# Editing a minibinder against an F5/8 type C domain

The target is an F5/8 type C domain-containing protein from Protostomia, possibly a single domain of it: MFDLALSEAGAQIILATSSDDKYPPENMIDGKDDTFWTTCGLYPQEFIIKFTSLVSINTIQISCYNVKKLKMEVSSDDNQAFKTLAEKELQPSDSAPQSEEISGRNVKAMNLRVVIESGYDHFCAVYKICVHGNAERS

The starting design is a 70-residue minibinder: EKYRASDPRFAALVLDFLKNDFGLTFLDADNYTVEVVPKGDYAYVKVTAKDGSSTRTYRLRGLKEYLERQ

The site centers on the target's Gln12 to Thr17. The binder's third strand runs alongside, with Arg59 and Arg61 pairing backbone to backbone with target Ala16 and Ile14. Binder Phe22, Tyr58 and Leu60 gather around target Leu15. All structures and effects on binding here are computed, and none has been tested experimentally.

Each mutant is made from, and compared with, the working design, meaning the best one so far.

## The third strand and first helix

What happens when L24F, R56K, T57F and R59M are made together? Predicted binding is greatly reduced, and the mutant cannot be placed reliably on the target. Binder Arg56 normally hydrogen-bonds to the backbone of target Pro44, while Arg59 forms a salt bridge with target Glu26. Lysine offers fewer hydrogen bonds and methionine has no charge, so both links may suffer, though the two new rings could also interfere.

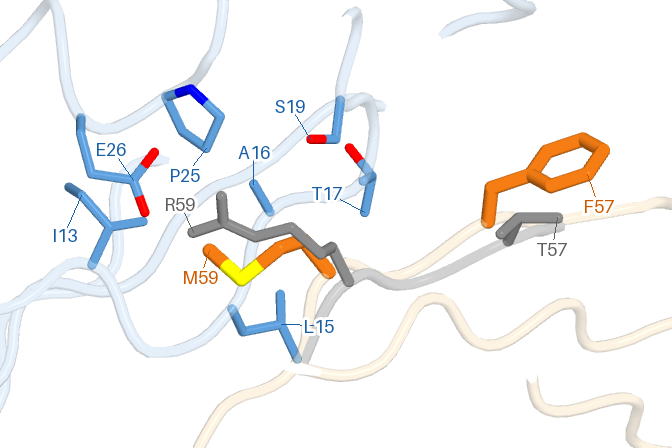
R59M and T57F near target Ala16, Thr17, Pro25 and Glu26, with old side chains in gray, new ones in orange and target residues in blue. Throughout, dashed lines are the polar contacts of just the one model drawn; the description keeps to bonds found in a majority of the models.

How do N20L and L24E fare? The mutant ranks far lower, with an uncertain placement. Binder Asn20 only grazes target Asp78 and Asn79, and Leu24 grazes target Leu15, Glu46 and Arg113. Leucine may suit the polar loop poorly, or the new glutamate may be repelled by Glu46.

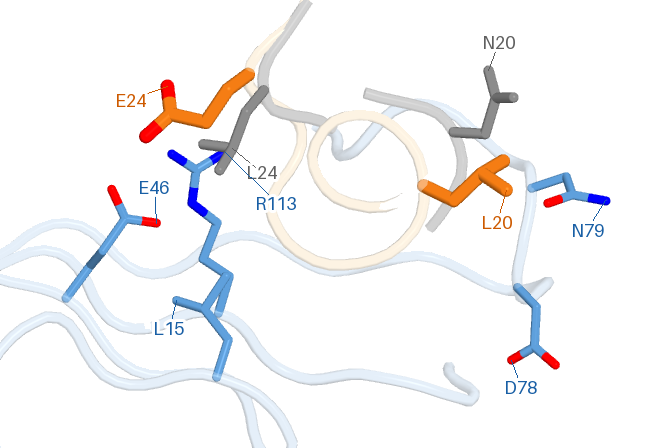
L24E and N20L, overlaid on the earlier pose, near target Leu15, Glu46, Asp78, Asn79 and Arg113.

What does L18M do in the first helix? Predicted binding is improved, and this becomes the working design. Neither side chain keeps a contact with the target, so the interface does not explain the gain. Flexible methionine may help settle the helix that carries binder Phe22.

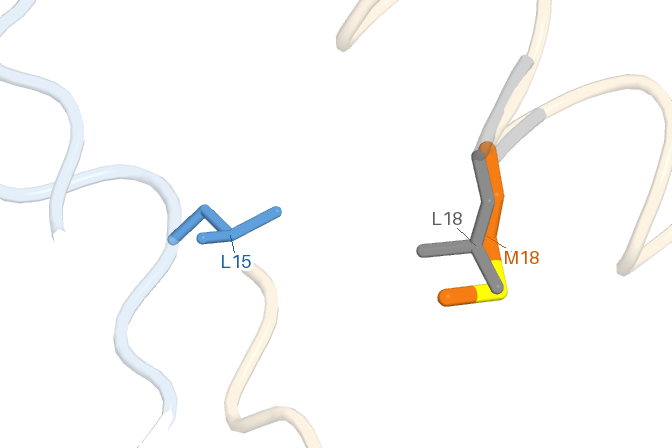
L18M, shown with target Leu15.

Does L60I make a difference? Predicted binding is essentially unchanged, and Leu60 stays. Both side chains rest against target Leu15, which apparently accepts either branching pattern in a hydrophobic neighbor of this size.

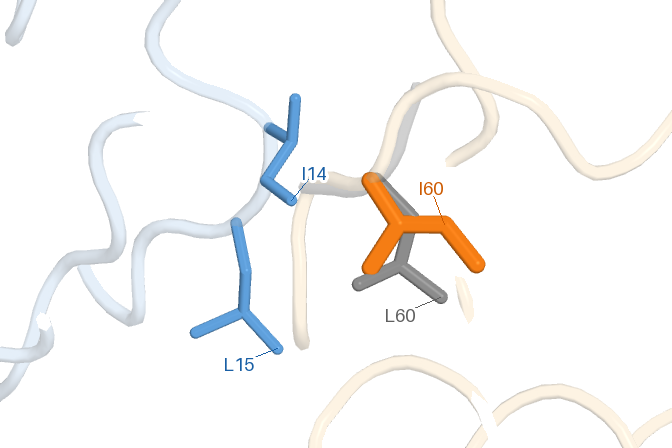
L60I beside target Ile14 and Leu15.

What comes of combining E1R, R9E, D21N and Y66F? The mutant ranks higher, and all four edits are carried forward. Only position 21 reaches the target: binder Asp21 brushes target Asp78 and Asn79, while Asn21 brushes just Asp78. Removing a negative charge beside an aspartate plausibly eases repulsion, but the other three edits may share the credit.

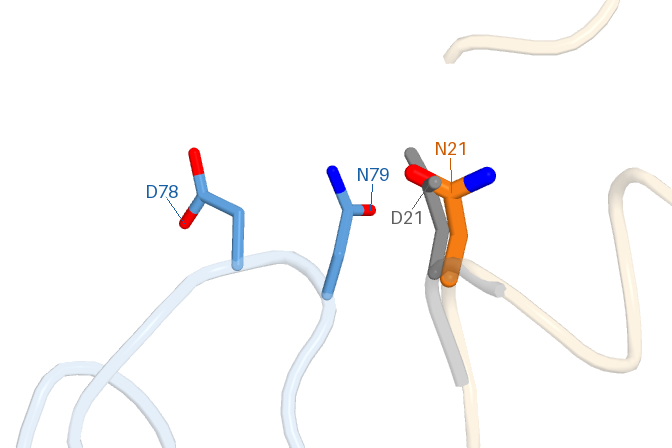
D21N near target Asp78 and Asn79.

What if F22D is paired with Y58F? The pair is predicted to bind far worse, and no dependable complex emerges. Binder Phe22 covers target Ile14, Leu15 and Ile48, a hydrophobic patch where burying aspartate should be costly. That seems the likelier cause, although binder Tyr58, lying against target Leu15 and Thr17, also loses its hydroxyl.

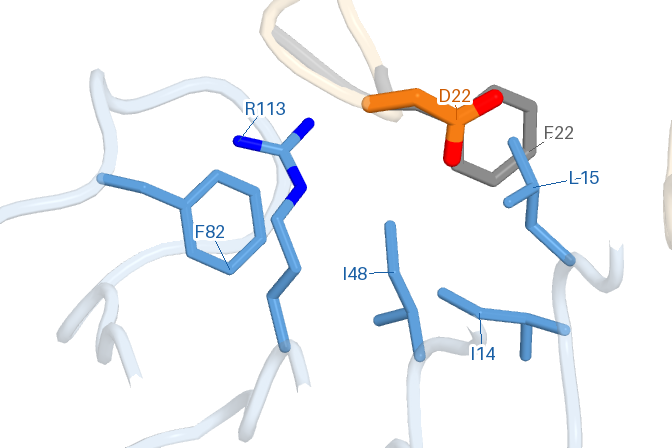
F22D, overlaid on the earlier pose, among target Ile14, Leu15, Ile48, Phe82 and Arg113.

How does the design respond to G23P, L24F, R56K and R61D? It ranks far lower, and its position on the target becomes unclear. In the working design, Arg56 hydrogen-bonds to the backbone of target Leu42 and Pro44. Binder Arg61 lies along target Gln12 and Ile14 and bonds to the backbone of Ile13. Shorter side chains may lose these contacts, while proline and phenylalanine could distort the loop after the first helix.

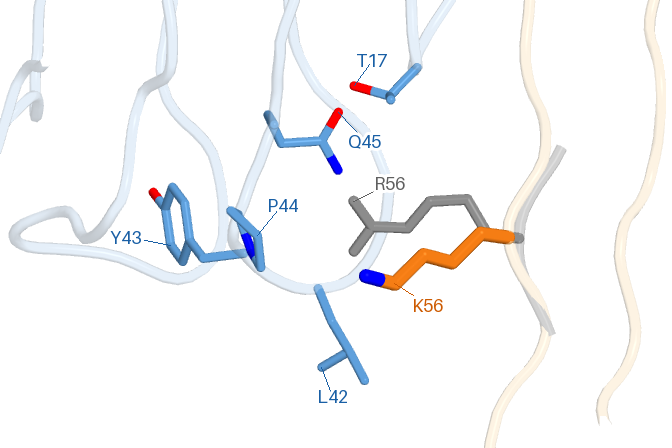
R56K, overlaid on the earlier pose, near target Thr17, Leu42, Tyr43 and Pro44.

## Around target Glu26 and the paired strands

What is the effect of P38F with Y42F? This mutant is predicted to bind better and becomes the working design. Binder position 38 has no lasting target contact before or after, whereas Phe42 gains a light touch on target Ile13 and Glu26 that Tyr42 lacks. That touch may help, as may replacing a proline in a strand, but neither edit is tested alone.

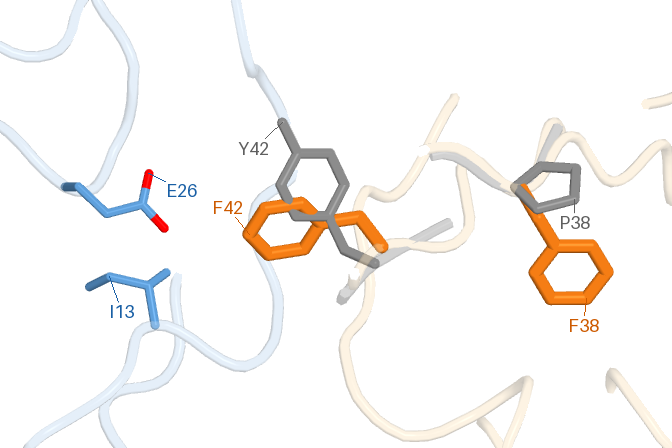
Y42F and P38F, shown with target Ile13 and Glu26.

Where do N20K, N21R, R59Y and L60E leave the design? Predicted binding falls sharply, with no trustworthy placement. Tyrosine cannot reproduce the salt bridge from binder Arg59 to target Glu26, and Glu60 would put a charge against target Leu15. These costs may outweigh any attraction between the new positive residues and target Asp78.

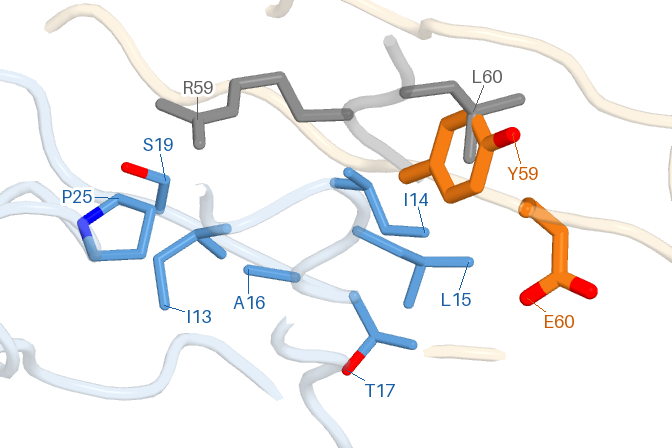
R59Y and L60E near target Leu15, Ala16, Ser19 and Pro25.

What about T57D alone? It ranks about the same and is not kept. Threonine and aspartate both skim target Ala16 and Thr17, suggesting a position exposed enough to tolerate a charge. Neighboring binder Arg56 loses its hydrogen bond to the backbone of target Leu42, at no evident net cost.

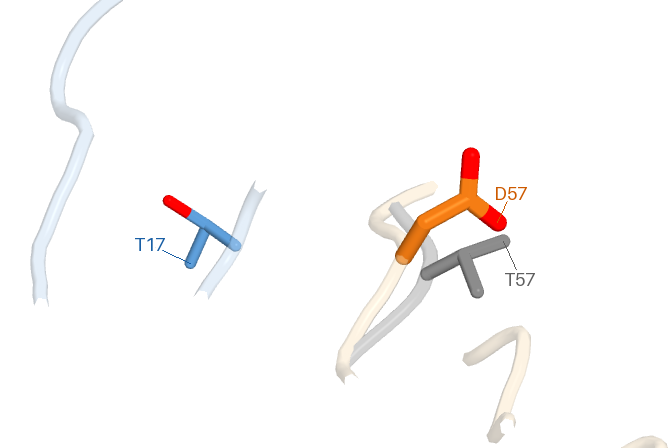
T57D beside target Thr17.

How do N20K, N21G, R59H and L60F perform together? The mutant ranks far lower, and its contacts cannot be read with confidence. Histidine is shorter than arginine and mostly neutral, so the salt bridge to target Glu26 is probably lost. Glycine may also loosen the binder's first helix, and Phe60 adds bulk beside target Leu15.

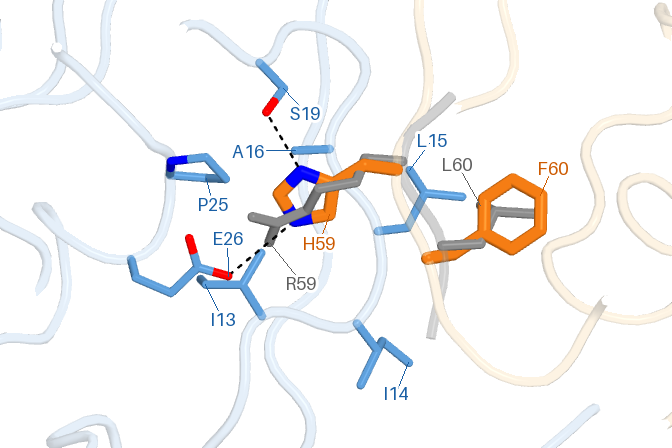
R59H and L60F near target Leu15, Ala16, Pro25 and Glu26.

How does L60I behave in the current working design? Predicted binding again holds about level, and leucine is retained. Isoleucine preserves the hydrophobic contact with target Leu15 without adding a new partner.

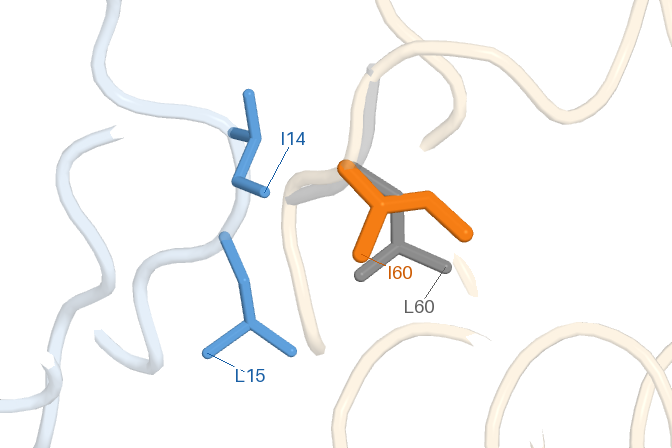
L60I next to target Ile14 and Leu15.

## The hydrophobic patch and surrounding loops

Does K19R matter? Predicted binding is essentially unchanged, so Lys19 stays. The edit conserves a positive charge on the binder's first helix, and neither residue engages the target consistently.

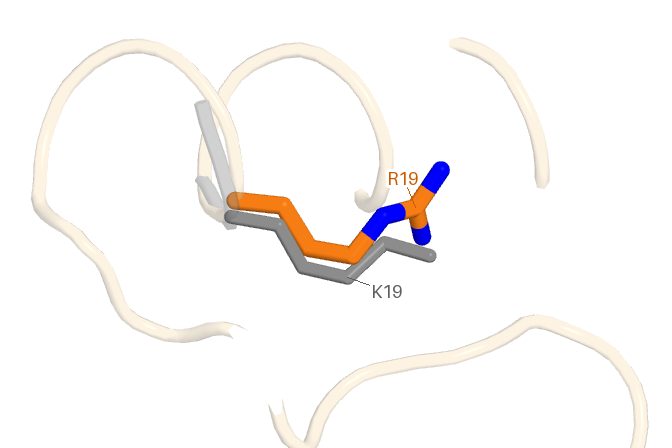
K19R, with no target residue close enough to draw.

What follows from F22W and Y44W? Predicted binding is greatly reduced, and the modeled complex is unreliable. Binder Phe22 sits against target Ile14, Leu15 and Ile48, where tryptophan's larger ring system may not fit. Binder Tyr44 only grazes target Ser19, but extra bulk there could contribute too.

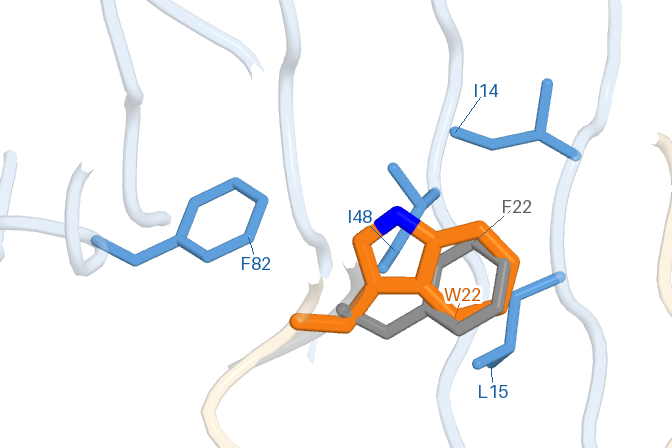
F22W among target Ile14, Leu15, Ile48 and Phe82.

And what does R56W do? It is predicted to bind worse, and Arg56 is retained. Arginine donates hydrogen bonds to the backbone of target Leu42 and Pro44, whereas tryptophan lies against Leu42, Tyr43 and Pro44 without those bonds. This single edit suggests that the target loop rewards hydrogen bonding more than a broad aromatic surface.

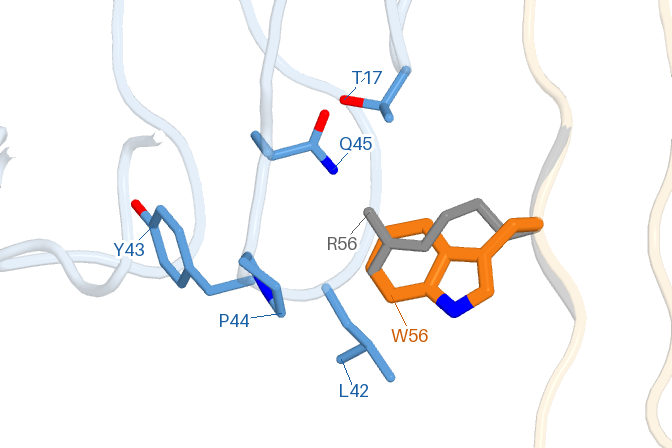
R56W beside target Leu42, Tyr43 and Pro44.

Is there any effect from K2N? The mutant ranks about level with the working design and is set aside. Neither residue holds a target contact from this loop near the binder's N terminus, so the charge appears dispensable.

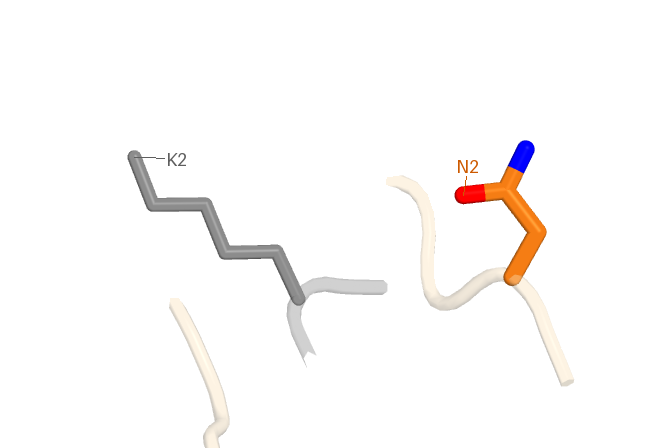
K2N, with the old binder overlaid on the new pose and no target residue close enough to draw.

What do G23E, F42Y, L60F and K64E do as a group? The mutant is predicted to bind far worse, despite gaining contacts. Where binder Gly23 only brushes target Phe82 and Arg113, Glu23 rests against Ala81 and Phe82, bonds to the latter's backbone and forms a salt bridge with Arg113. Binder Tyr42 gains a hydrogen bond to target Glu26, Phe60 still meets target Leu15, and position 64 stays off the interface. However, Glu23 also approaches the like charge of target Glu73. That repulsion, the loss of a flexible glycine or crowding by Phe60 might explain the drop.

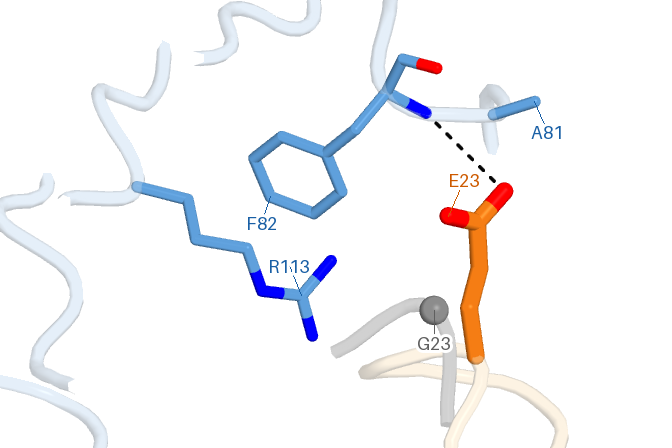
G23E near target Ala81, Phe82 and Arg113.

How does N20S compare? Predicted binding is about the same, and Asn20 remains. Serine keeps the same glancing contact with target Asp78 and Asn79, so either small polar residue seems to suit this rim.

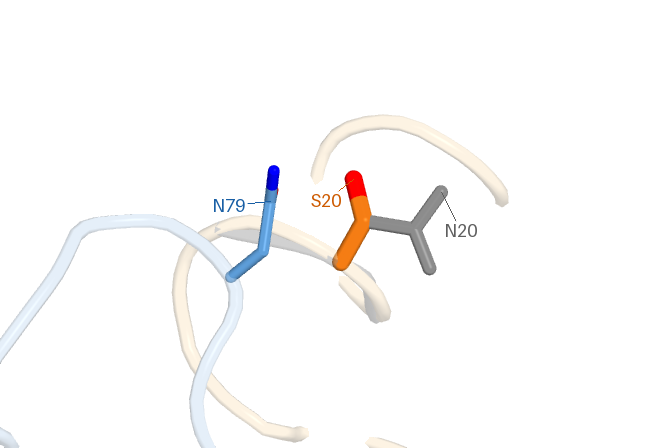
N20S near target Asn79.

What results from F22L, Y44T, Y58M and R61I? The mutant ranks far lower. Binder Leu22 reaches target Leu15 but no longer Ile14 or Ile48, and Met58 keeps target Thr17 but loses Leu15. Binder Thr44 gives up a faint contact with target Ser19, while Ile61 preserves the contacts of Arg61. Thinner coverage of the hydrophobic patch is a plausible cause. The loss comes even though binder Leu24 now settles against target Leu15 and binder Thr57 gains a backbone hydrogen bond with target Ser19.

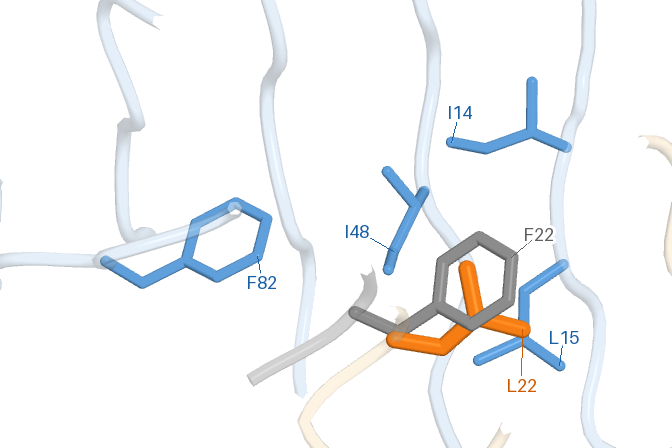
F22L among target Ile14, Leu15, Ile48 and Phe82.

## The whole interface

The best design carries E1R, R9E, L18M, D21N, P38F, Y42F and Y66F. It ranks far higher than the start, and its interface is predicted with confidence.

Its sequence is: RKYRASDPEFAALVLDFMKNNFGLTFLDADNYTVEVVFKGDFAYVKVTAKDGSSTRTYRLRGLKEFLERQ

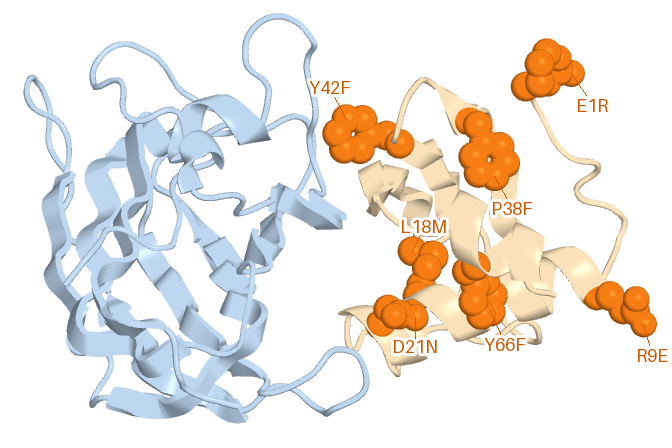
The final complex, with the target in pale blue, the binder in pale orange and side chains that differ from the start as orange spheres.

The predictions favor a binder that pairs a strand with target Ile14 and Ala16 and covers the hydrophobic patch around Leu15. That coverage comes from phenylalanine at binder position 22, tyrosine at 58, and leucine or isoleucine at 60. Arginines flank it: Arg56 donates hydrogen bonds to the backbone of target Leu42 and Pro44, Arg59 meets target Ser19 and Pro25 and pairs with Glu26, and Arg61 lies along target Gln12 and Ile14. Among these six positions, only 56 and 60 are tested by single edits, so the other preferences are less certain.

The predicted gains all come from edits outside this core, and they are consistent with a neutral residue facing target Asp78. The predictions argue against putting a charge on the hydrophobic patch, making position 22 larger or smaller, or trading away the polar contacts of Arg56 and Arg59.